User: The target is a subtilisin-like serine protease from Methanosarcina, possibly one domain of it: MAKSVIVELRAPANFSMQEALDSDVAKLPGFKIDPECGPVPVSPSKETVKNLEIENEKVFLIRGTVEEEKEEELKRLPDVLKVWNDTQIEPF

The starting antibody Fv is: VH: QITLKESGPTLVKPTQTLTLTCTFSGFPFSTDTVSISWIRQPPGKALEWLASIWSDDTKLNNPSLKSRLTVTKDTSKNQVVLTMTNMDPVDTATYYCARIIFTVDVGPTDEIWGQGTLVTVSS VL: DIQMTQSPSSLSTSVGDRVTITCRASQDVSNWFAWYQQKPGKAPKLLIYAADKLQSGVASRFSGSGSGTDFTFTISSLQPEDVATYFCQQNLFFLMTFGQGTKLEIK

A model of the two together, with the target as the first chain:
Amino acid sequence: MAKSVIVELRAPANFSMQEALDSDVAKLPGFKIDPECGPVPVSPSKETVKNLEIENEKVFLIRGTVEEEKEEELKRLPDVLKVWNDTQIEPF
Amino acid sequence: QITLKESGPTLVKPTQTLTLTCTFSGFPFSTDTVSISWIRQPPGKALEWLASIWSDDTKLNNPSLKSRLTVTKDTSKNQVVLTMTNMDPVDTATYYCARIIFTVDVGPTDEIWGQGTLVTVSS
Amino acid sequence: DIQMTQSPSSLSTSVGDRVTITCRASQDVSNWFAWYQQKPGKAPKLLIYAADKLQSGVASRFSGSGSGTDFTFTISSLQPEDVATYFCQQNLFFLMTFGQGTKLEIK
């Protein structure tokens, strides 16, 4: 069974949308990126910047679905900062 | 200081294509998390977000209007261009462009809006 | 699509009064929620972000509260310059939708 999620992916400066599309997240078997909403760059929270000792960096938000058995593997991928649970947003 | 200004036709006929230009100054459009967003407001009605574009050409469109919208940028001219096809009288609205930074767990920050331009769609 | 139901649609009250405006989202939007002020002929101005955080340069008489689906905007003591239309906005993952607005007037 698949769940709707949003993945917060750490992105160093000059990390592009194409690199997010080629990421380990996008390649994970059992994860499907939302075809109507590509990855978007946003500013990380001040707490995230402090905790990860990142300065002047961005994160990408990647919307998609993950098979339940792969959810823990998704959370452990490199540079995955947080996996946001489905908040009942209708698909694009 | 940061400014944005919308320009384009004020009167469009049904079925025509609208092209609006947002000309901005006072910041480089090169910071990866800065977006230029288009929002419209029909007279006396709610605001409606249309599209956003980032300096790396990342784009996000309102899903209900996606087939009608194209957003592009010309960084050398400090411009972002919105194209909206098949205009209808219900698309009569004031169209704004805005500089918006989104922050995780916070939402939009550092919003600076243009003054808006009224576009009337009428025979 | 997330619908925003804002109440009341208009409100007339006196200088110094407490003003309360409510908004309900059709789905849980956590705290990805904002309040805007708009005066005639002007672009909207962000007042409250993240449901309860005051934007820089905004007077402390404005406040917000709520999470999930039910949100409240308050002006603790109405001033003459606060005459405007107020809008709620959900911005869950940048897919913004707005309430229809509350027109605030002084008696």
């Amino acid at each position: 069974m698949a769940k709707s999620v949003i993945v917060e992916l750490r992105a160093p400066a000059n990390f592009s949308m194409q690199e997010a599309l080629d990421s380990d997240v996008a390649k994970l078997p059992g994860f499907k990126i939302d075809p109507e909403c590509g990855p978007v760059p946003v500013s990380p929270s001040k707490e995230t910047v402090k905790n990860l000792e990142i300065e002047n960096e961005k994160v990408f938000l990647i919307r998609g679905t993950v098979e339940e058995e792969k959810e823990e593997e998704l959370k452990r991928l490199p540079d995955v900062l947080k996996v946001w649970n489905d908040t009942q947003i209708e698909p694009f | 200081q940061i400014t944005l200004k919308e320009s384009g036709p004020t009167l469009v006929k049904p079925t025509q294509t609208l092209t609006l230009t947002c000309t901005f100054s006072g910041f480089p459009f090169s910071t990866d998390t800065v977006s230029i967003s288009w929002i419209r407001q029909p007279p006396g009605k709610a605001l409606e977000w249309l599209a956003s574009i980032w300096s790396d050409d990342t784009k996000l469109n309102n899903p209900s209007l996606k087939s009608r919208l194209t957003v592009t940028k010309d960084t050398s001219k400090n411009q972002v261009v919105l194209t909206m096809t098949n205009m209808d009288p219900v698309d009569t609205a004031t169209y704004y462009c805005a500089r918006i930074i989104f922050t995780v767990d916070v939402g939009p920050t550092d919003e600076i809006w243009g003054q808006g331009t009224l576009v009337t769609v009428s025979s | 699509d997330i619908q925003m139901t804002q109440s009341p649609s208009s409100l007339s009250t006196s200088v110094g009064d407490r003003v309360t405006i409510t908004c309900r989202a059709s789905q849980d939007v956590s705290n990805w929620f904002a309040w805007y002020q708009q005066k005639p002929g002007k672009a909207p101005k962000l007042l409250i972000y993240a449901a309860d955080k005051l934007q820089s340069g905004v007077a402390s008489r404005f406040s917000g509260s709520g999470s999930g689906t039910d949100f409240t905007f308050t002006i603790s003591s109405l001033q003459p310059e606060d005459v405007a239309t107020y809008f709620c906005q959900q911005n869950l993952f940048f897919l913004m939708t707005f309430g229809q607005g509350t027109k605030l007037e002084i008696k």

Model: All structures and binding changes here come from computer predictions, not laboratory measurements.

User: Numbering sequentially along each chain, with target residues unprefixed, L:Phe94 in CDR-L3 rests against Val40, Val42 and Leu61. Would you expect L:Phe94→Leu to help engagement?

Model: No, predicted engagement seems unaffected, so the start remains the working design. Leucine keeps only Leu61, suggesting the ring is dispensable.

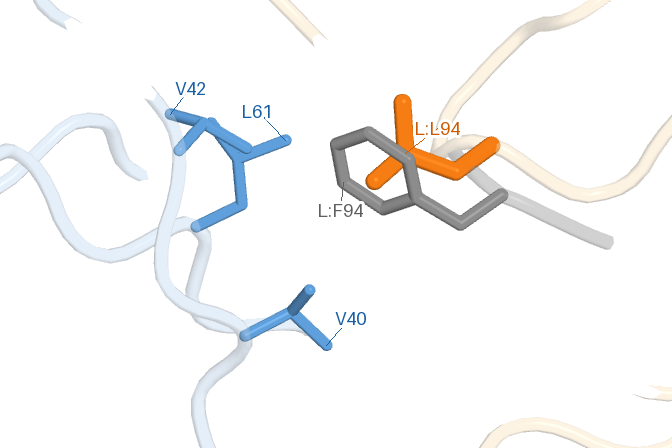
L:Phe94→Leu, old side chain gray and new orange, with the target's Val40, Val42 and Leu61 in blue. Only one of the repeated predictions is pictured each time, with dashes for its possible hydrogen bonds; the text counts only contacts that most of the models share.

User: H:Thr33 in CDR-H1 touches Val42 and hydrogen-bonds to Ser43. True or false: the H:Thr33→Gly mutant should bind about as well as the working design?

Model: False; it is predicted to bind worse. Glycine only grazes Pro41, Val42 and Ser43, and probably misses threonine's packing and hydroxyl.

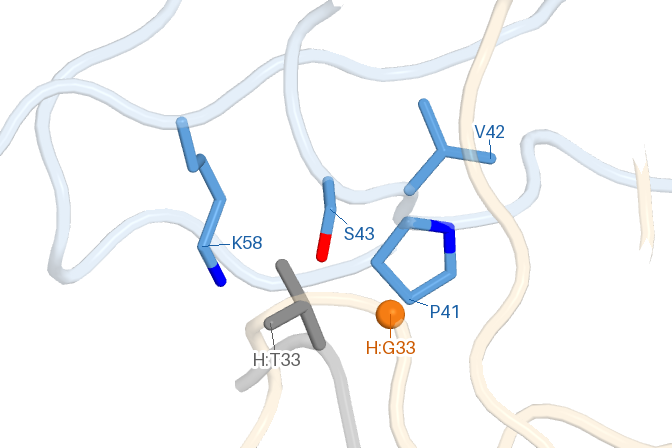
H:Thr33→Gly beside Pro41, Val42 and Ser43.

User: H:Val104 in CDR-H3 meets Glu8, Val42 and Trp84, and pairs backbones with Ser43. Is H:Val104→Tyr likely to make the binder stickier?

Model: No, it is predicted to be less sticky. Tyrosine hydrogen-bonds to Glu8 and reaches Thr48, Val59 and Leu81, but the binder shifts and H:Trp54 loses its hydrogen bond to Pro41. The ring may be too bulky.

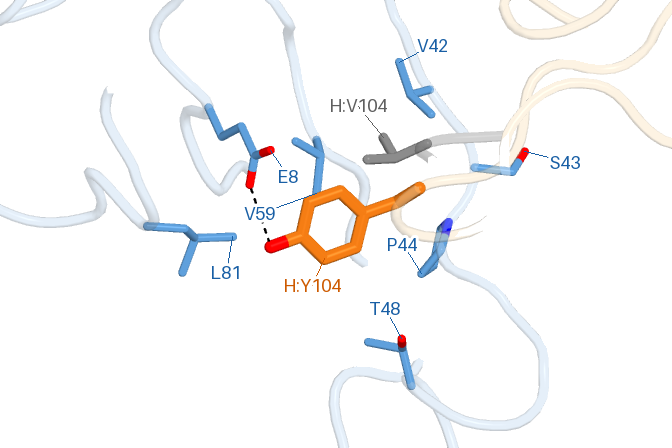
H:Val104→Tyr among Glu8, Val42, Thr48, Val59 and Leu81.

User: L:Gln27 in CDR-L1 only brushes Thr87, Ile89 and Glu90. Would you expect L:Gln27→Lys to help?

Model: Yes, it is predicted to help, and this mutant becomes the working design. Lysine lies against Thr87 and hydrogen-bonds to its backbone, while L:Leu95 gains a backbone hydrogen bond to Gln88. Both plausibly secure this target loop.

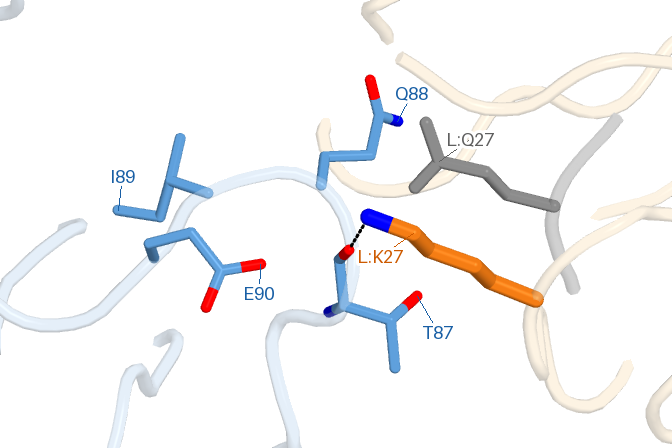
L:Gln27→Lys near Thr87, Gln88, Ile89 and Glu90.

User: L:Phe94 now contacts Val42 and Leu61. True or false: L:Phe94→Asn should leave binding about equal?

Model: False; predicted binding is far worse. Asparagine hardly reaches Val40 and Val42, and a polar amide probably pays to shed water beside this greasy patch.

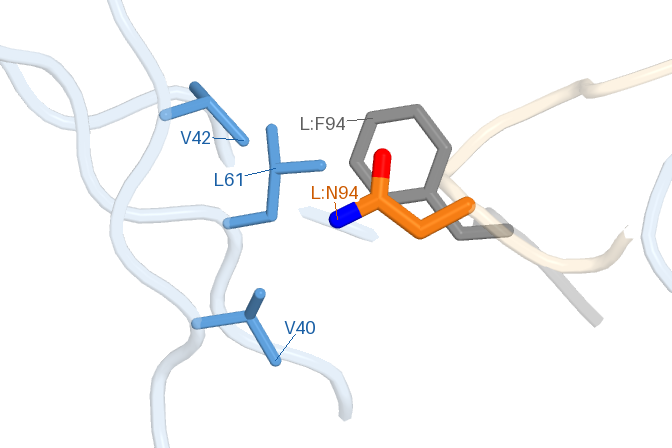
L:Phe94→Asn with Val40, Val42 and Leu61.

User: L:Leu92 touches Ile6, Asp86 and Gln88, its backbone hydrogen-bonding to the last. Is L:Leu92→Thr likely to add stickiness?

Model: No, modelled stickiness is about unchanged, and leucine stays. Threonine keeps only the Gln88 packing and bond, so the other contacts may contribute little.

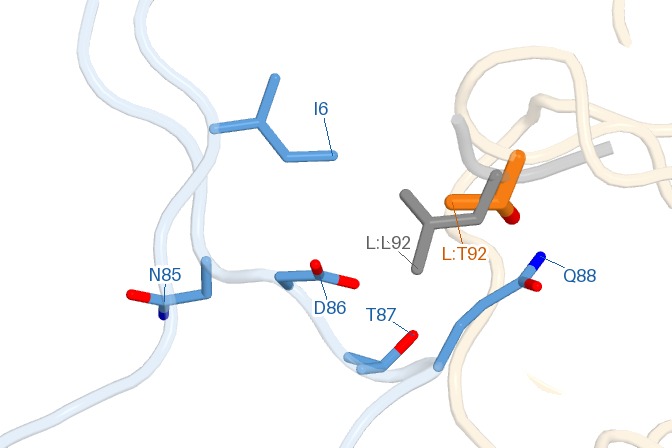
L:Leu92→Thr near Ile6, Asp86 and Gln88.

User: L:Leu95 meets Gln88 through packing and a backbone hydrogen bond. Would you expect L:Leu95→Lys to help?

Model: No, it is expected to hinder engagement. The bond survives, but lysine sits against Arg63, where the positive charges probably repel.

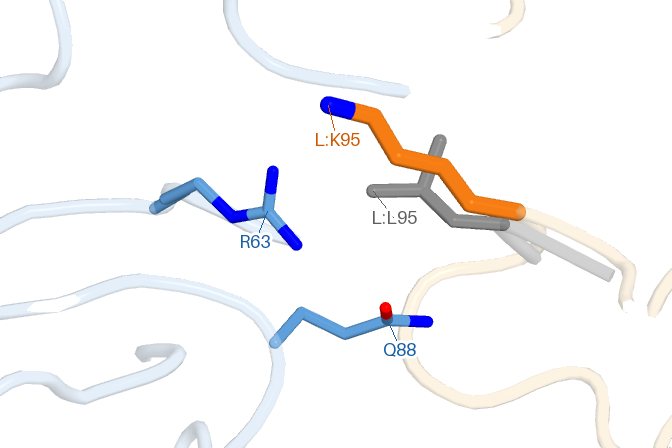
L:Leu95→Lys beside Arg63 and Gln88.

User: H:Val34 makes no steady contact with the target. True or false: H:Val34→Gly should leave binding about equal?

Model: False; computed binding is far worse. Glycine makes no lasting contact either, but H:Asp32 loses its salt bridge to Lys58 and H:Thr33 leaves Val42. Valine may hold CDR-H1 in a shape that flexible glycine cannot maintain.

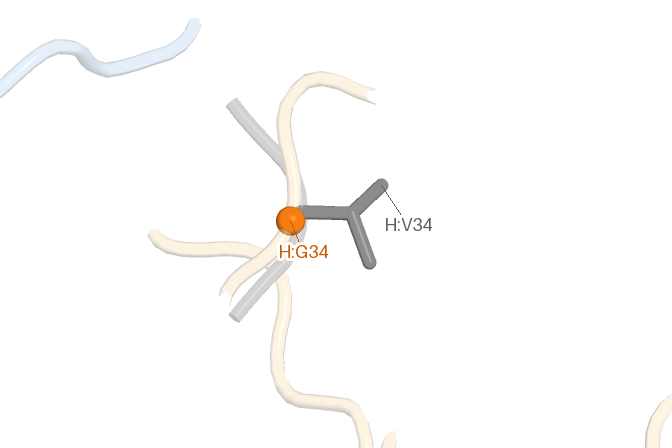
H:Val34→Gly, with no target residue near enough to draw.

User: H:Thr33 now lies against Val42 and Ser43, still hydrogen-bonding to the latter. Is H:Thr33→Gly likely to make this working design stickier?

Model: No, again the prediction is less sticky. Glycine merely skims the strand, and L:Lys27 loses Thr87, hinting that threonine helps seat the wider interface.

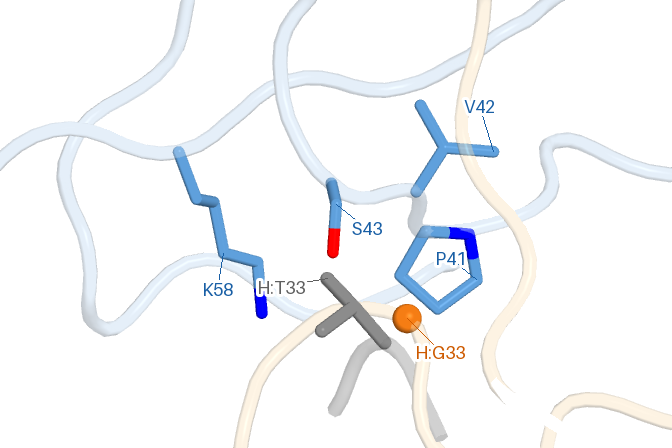
H:Thr33→Gly with Pro41, Val42, Ser43 and Lys58.

User: L:Phe93 nestles among Ile6, Cys37, Val40, Leu61 and Arg63. Would you expect L:Phe93→Asp to help?

Model: No, it is predicted to hinder engagement. Aspartate scarcely reaches Cys37 and Arg63. Any attraction to the arginine apparently cannot replace the ring's hydrophobic packing.

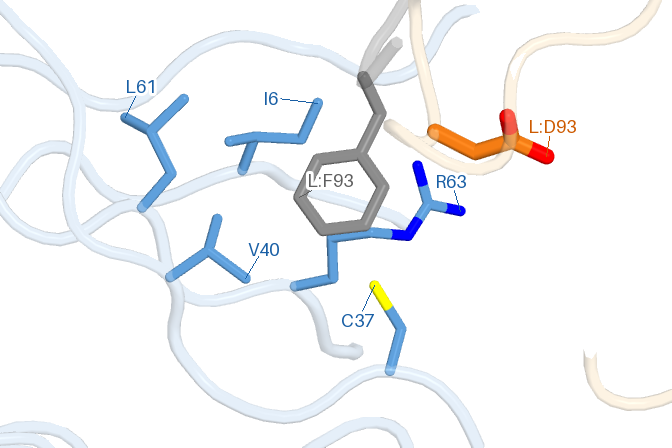
L:Phe93→Asp among Ile6, Cys37, Val40, Leu61 and Arg63.

User: Back to L:Phe94, against Val42 and Leu61. True or false: the L:Phe94→Val mutant and the working design should bind about equally?

Model: False; the mutant is predicted to bind better and becomes the working design. Valine only brushes Val40 and Leu61. Elsewhere, H:Thr109 and L:Tyr49 gain Lys46, though H:Thr33 and L:Leu95 lose their hydrogen bonds. Given the leucine and asparagine results, a compact nonpolar residue may let the binder settle better.

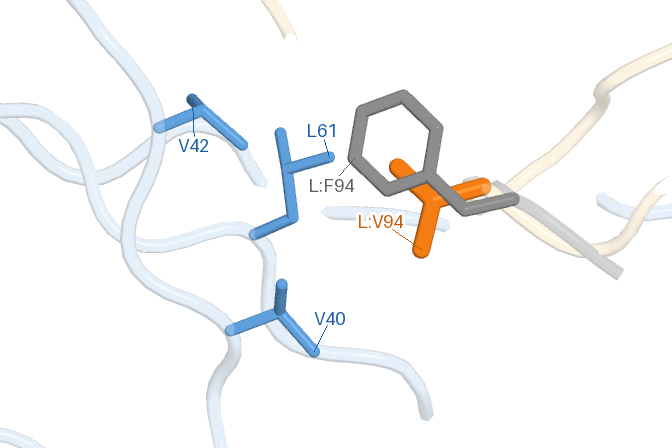
L:Phe94→Val beside Val40, Val42 and Leu61.

User: H:Asp32 rests against Lys58, forming a salt bridge. Is H:Asp32→Leu likely to add stickiness?

Model: No, modelled stickiness falls. Leucine touches Ala13 and Lys58, but that packing seems a poor substitute for the charge pair.

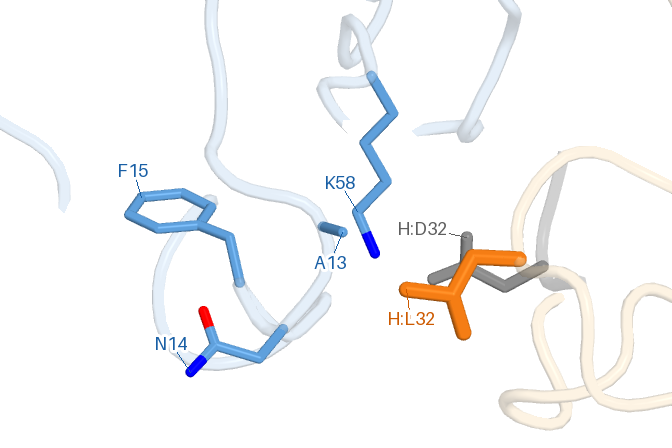
H:Asp32→Leu near Ala13, Phe15 and Lys58.

User: L:Ser30 sits against Trp84. Would you expect L:Ser30→Arg to help?

Model: No, predicted engagement weakens. Arginine still meets Trp84, but L:Trp32 loses it, and H:Thr109 and L:Tyr49 leave Lys46. The long, charged side chain may crowd this spot.

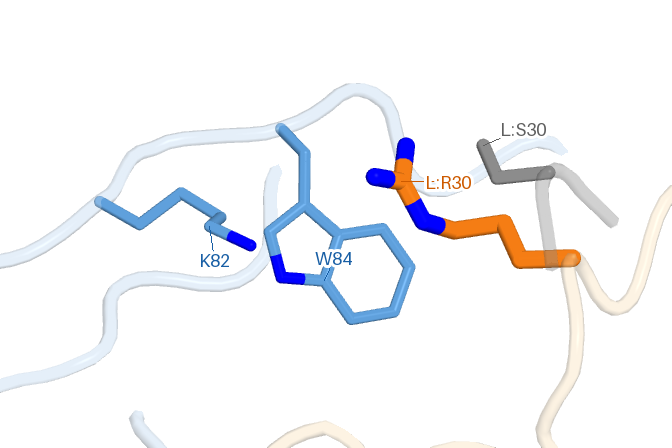
L:Ser30→Arg beside Lys82 and Trp84.

User: H:Phe102 touches Val42 and pairs backbones with Ser43. True or false: H:Phe102→Leu should leave binding about equal?

Model: False; computed binding is worse. Leucine keeps both interactions, so local contacts don't explain it. H:Thr109 and L:Tyr49 lose Lys46, perhaps because the ring braces CDR-H3.

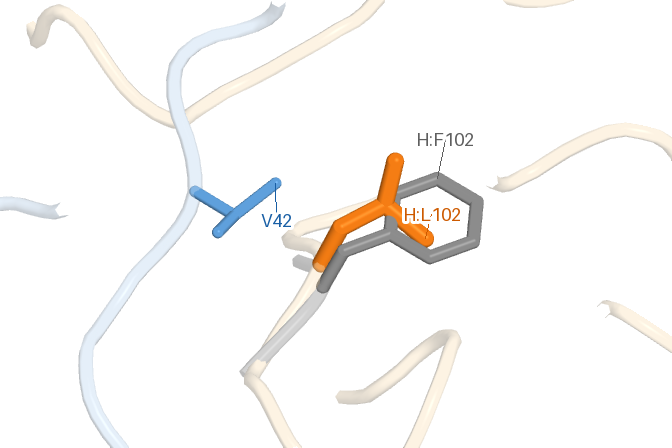
H:Phe102→Leu next to Val42.

User: H:Val106 has no consistent target contact. Is H:Val106→Leu likely to make the binder stickier?

Model: Yes, it is predicted to be stickier, and the edit joins the working design. Leucine reaches Lys46, its extra length probably letting it lie along the lysine's hydrocarbon stem.

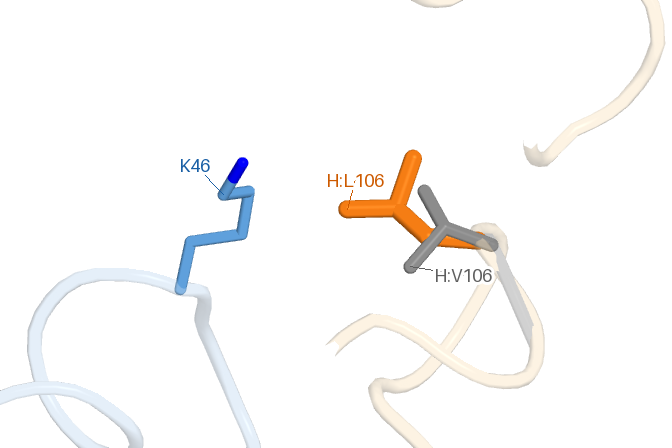
H:Val106→Leu beside Lys46.

User: H:Val34 now grazes Leu52. Would you expect H:Val34→Gln to help?

Model: No, predicted engagement seems unaffected, so valine stays, although glutamine makes fuller contact with Leu52. Set beside glycine, this suggests that supporting the loop matters more here than touching the target.

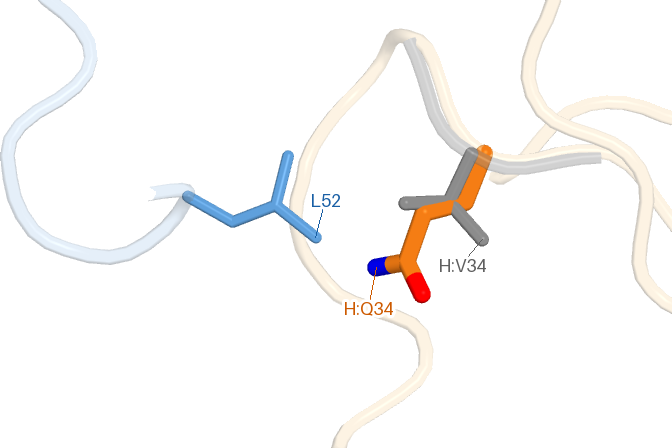
H:Val34→Gln next to Leu52.

User: L:Phe93 still contacts Ile6, Cys37, Val40, Leu61 and Arg63. True or false: L:Phe93→Met should leave binding about equal?

Model: False; the mutant is predicted to bind worse. Methionine adds Ile62 but gives up Cys37 and Val40. A broad, rigid ring seems to cover this patch better than a flexible chain.

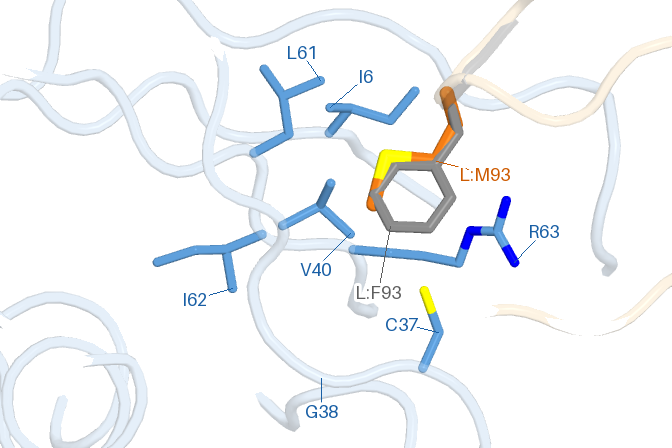
L:Phe93→Met among Ile6, Cys37, Val40, Leu61, Ile62 and Arg63.

User: Which design comes out best?

Model: The one carrying L:Gln27→Lys + L:Phe94→Val + H:Val106→Leu, predicted to bind far better than the start: VH: QITLKESGPTLVKPTQTLTLTCTFSGFPFSTDTVSISWIRQPPGKALEWLASIWSDDTKLNNPSLKSRLTVTKDTSKNQVVLTMTNMDPVDTATYYCARIIFTVDLGPTDEIWGQGTLVTVSS VL: DIQMTQSPSSLSTSVGDRVTITCRASKDVSNWFAWYQQKPGKAPKLLIYAADKLQSGVASRFSGSGSGTDFTFTISSLQPEDVATYFCQQNLFVLMTFGQGTKLEIK

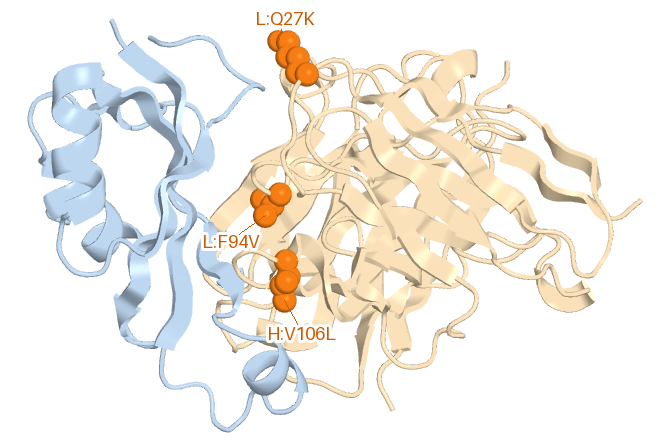
The final complex, target pale blue and binder pale orange, with the changed side chains as orange spheres.

User: What does this target want from a binder?

Model: The predictions favor nonpolar cover around Ile6, Val40 and Leu61, with an aromatic ring at L:93 and a compact hydrophobic residue at L:94. Along the Val40 to Ser43 strand, they favor threonine at H:33, phenylalanine at H:102 and a modestly sized valine at H:104, the last two pairing backbones with Ser43. H:Trp54 also lies along this strand, though no mutant tests it.

Around that core, they favor an acid at H:32 for Lys58, lysine at L:27 for Thr87, and leucine at H:106 to reach Lys46. They disfavor glycine at H:33 or H:34, small polar residues at L:93 or L:94, a positive charge at L:95 beside Arg63, and bulky replacements at H:104 or L:30.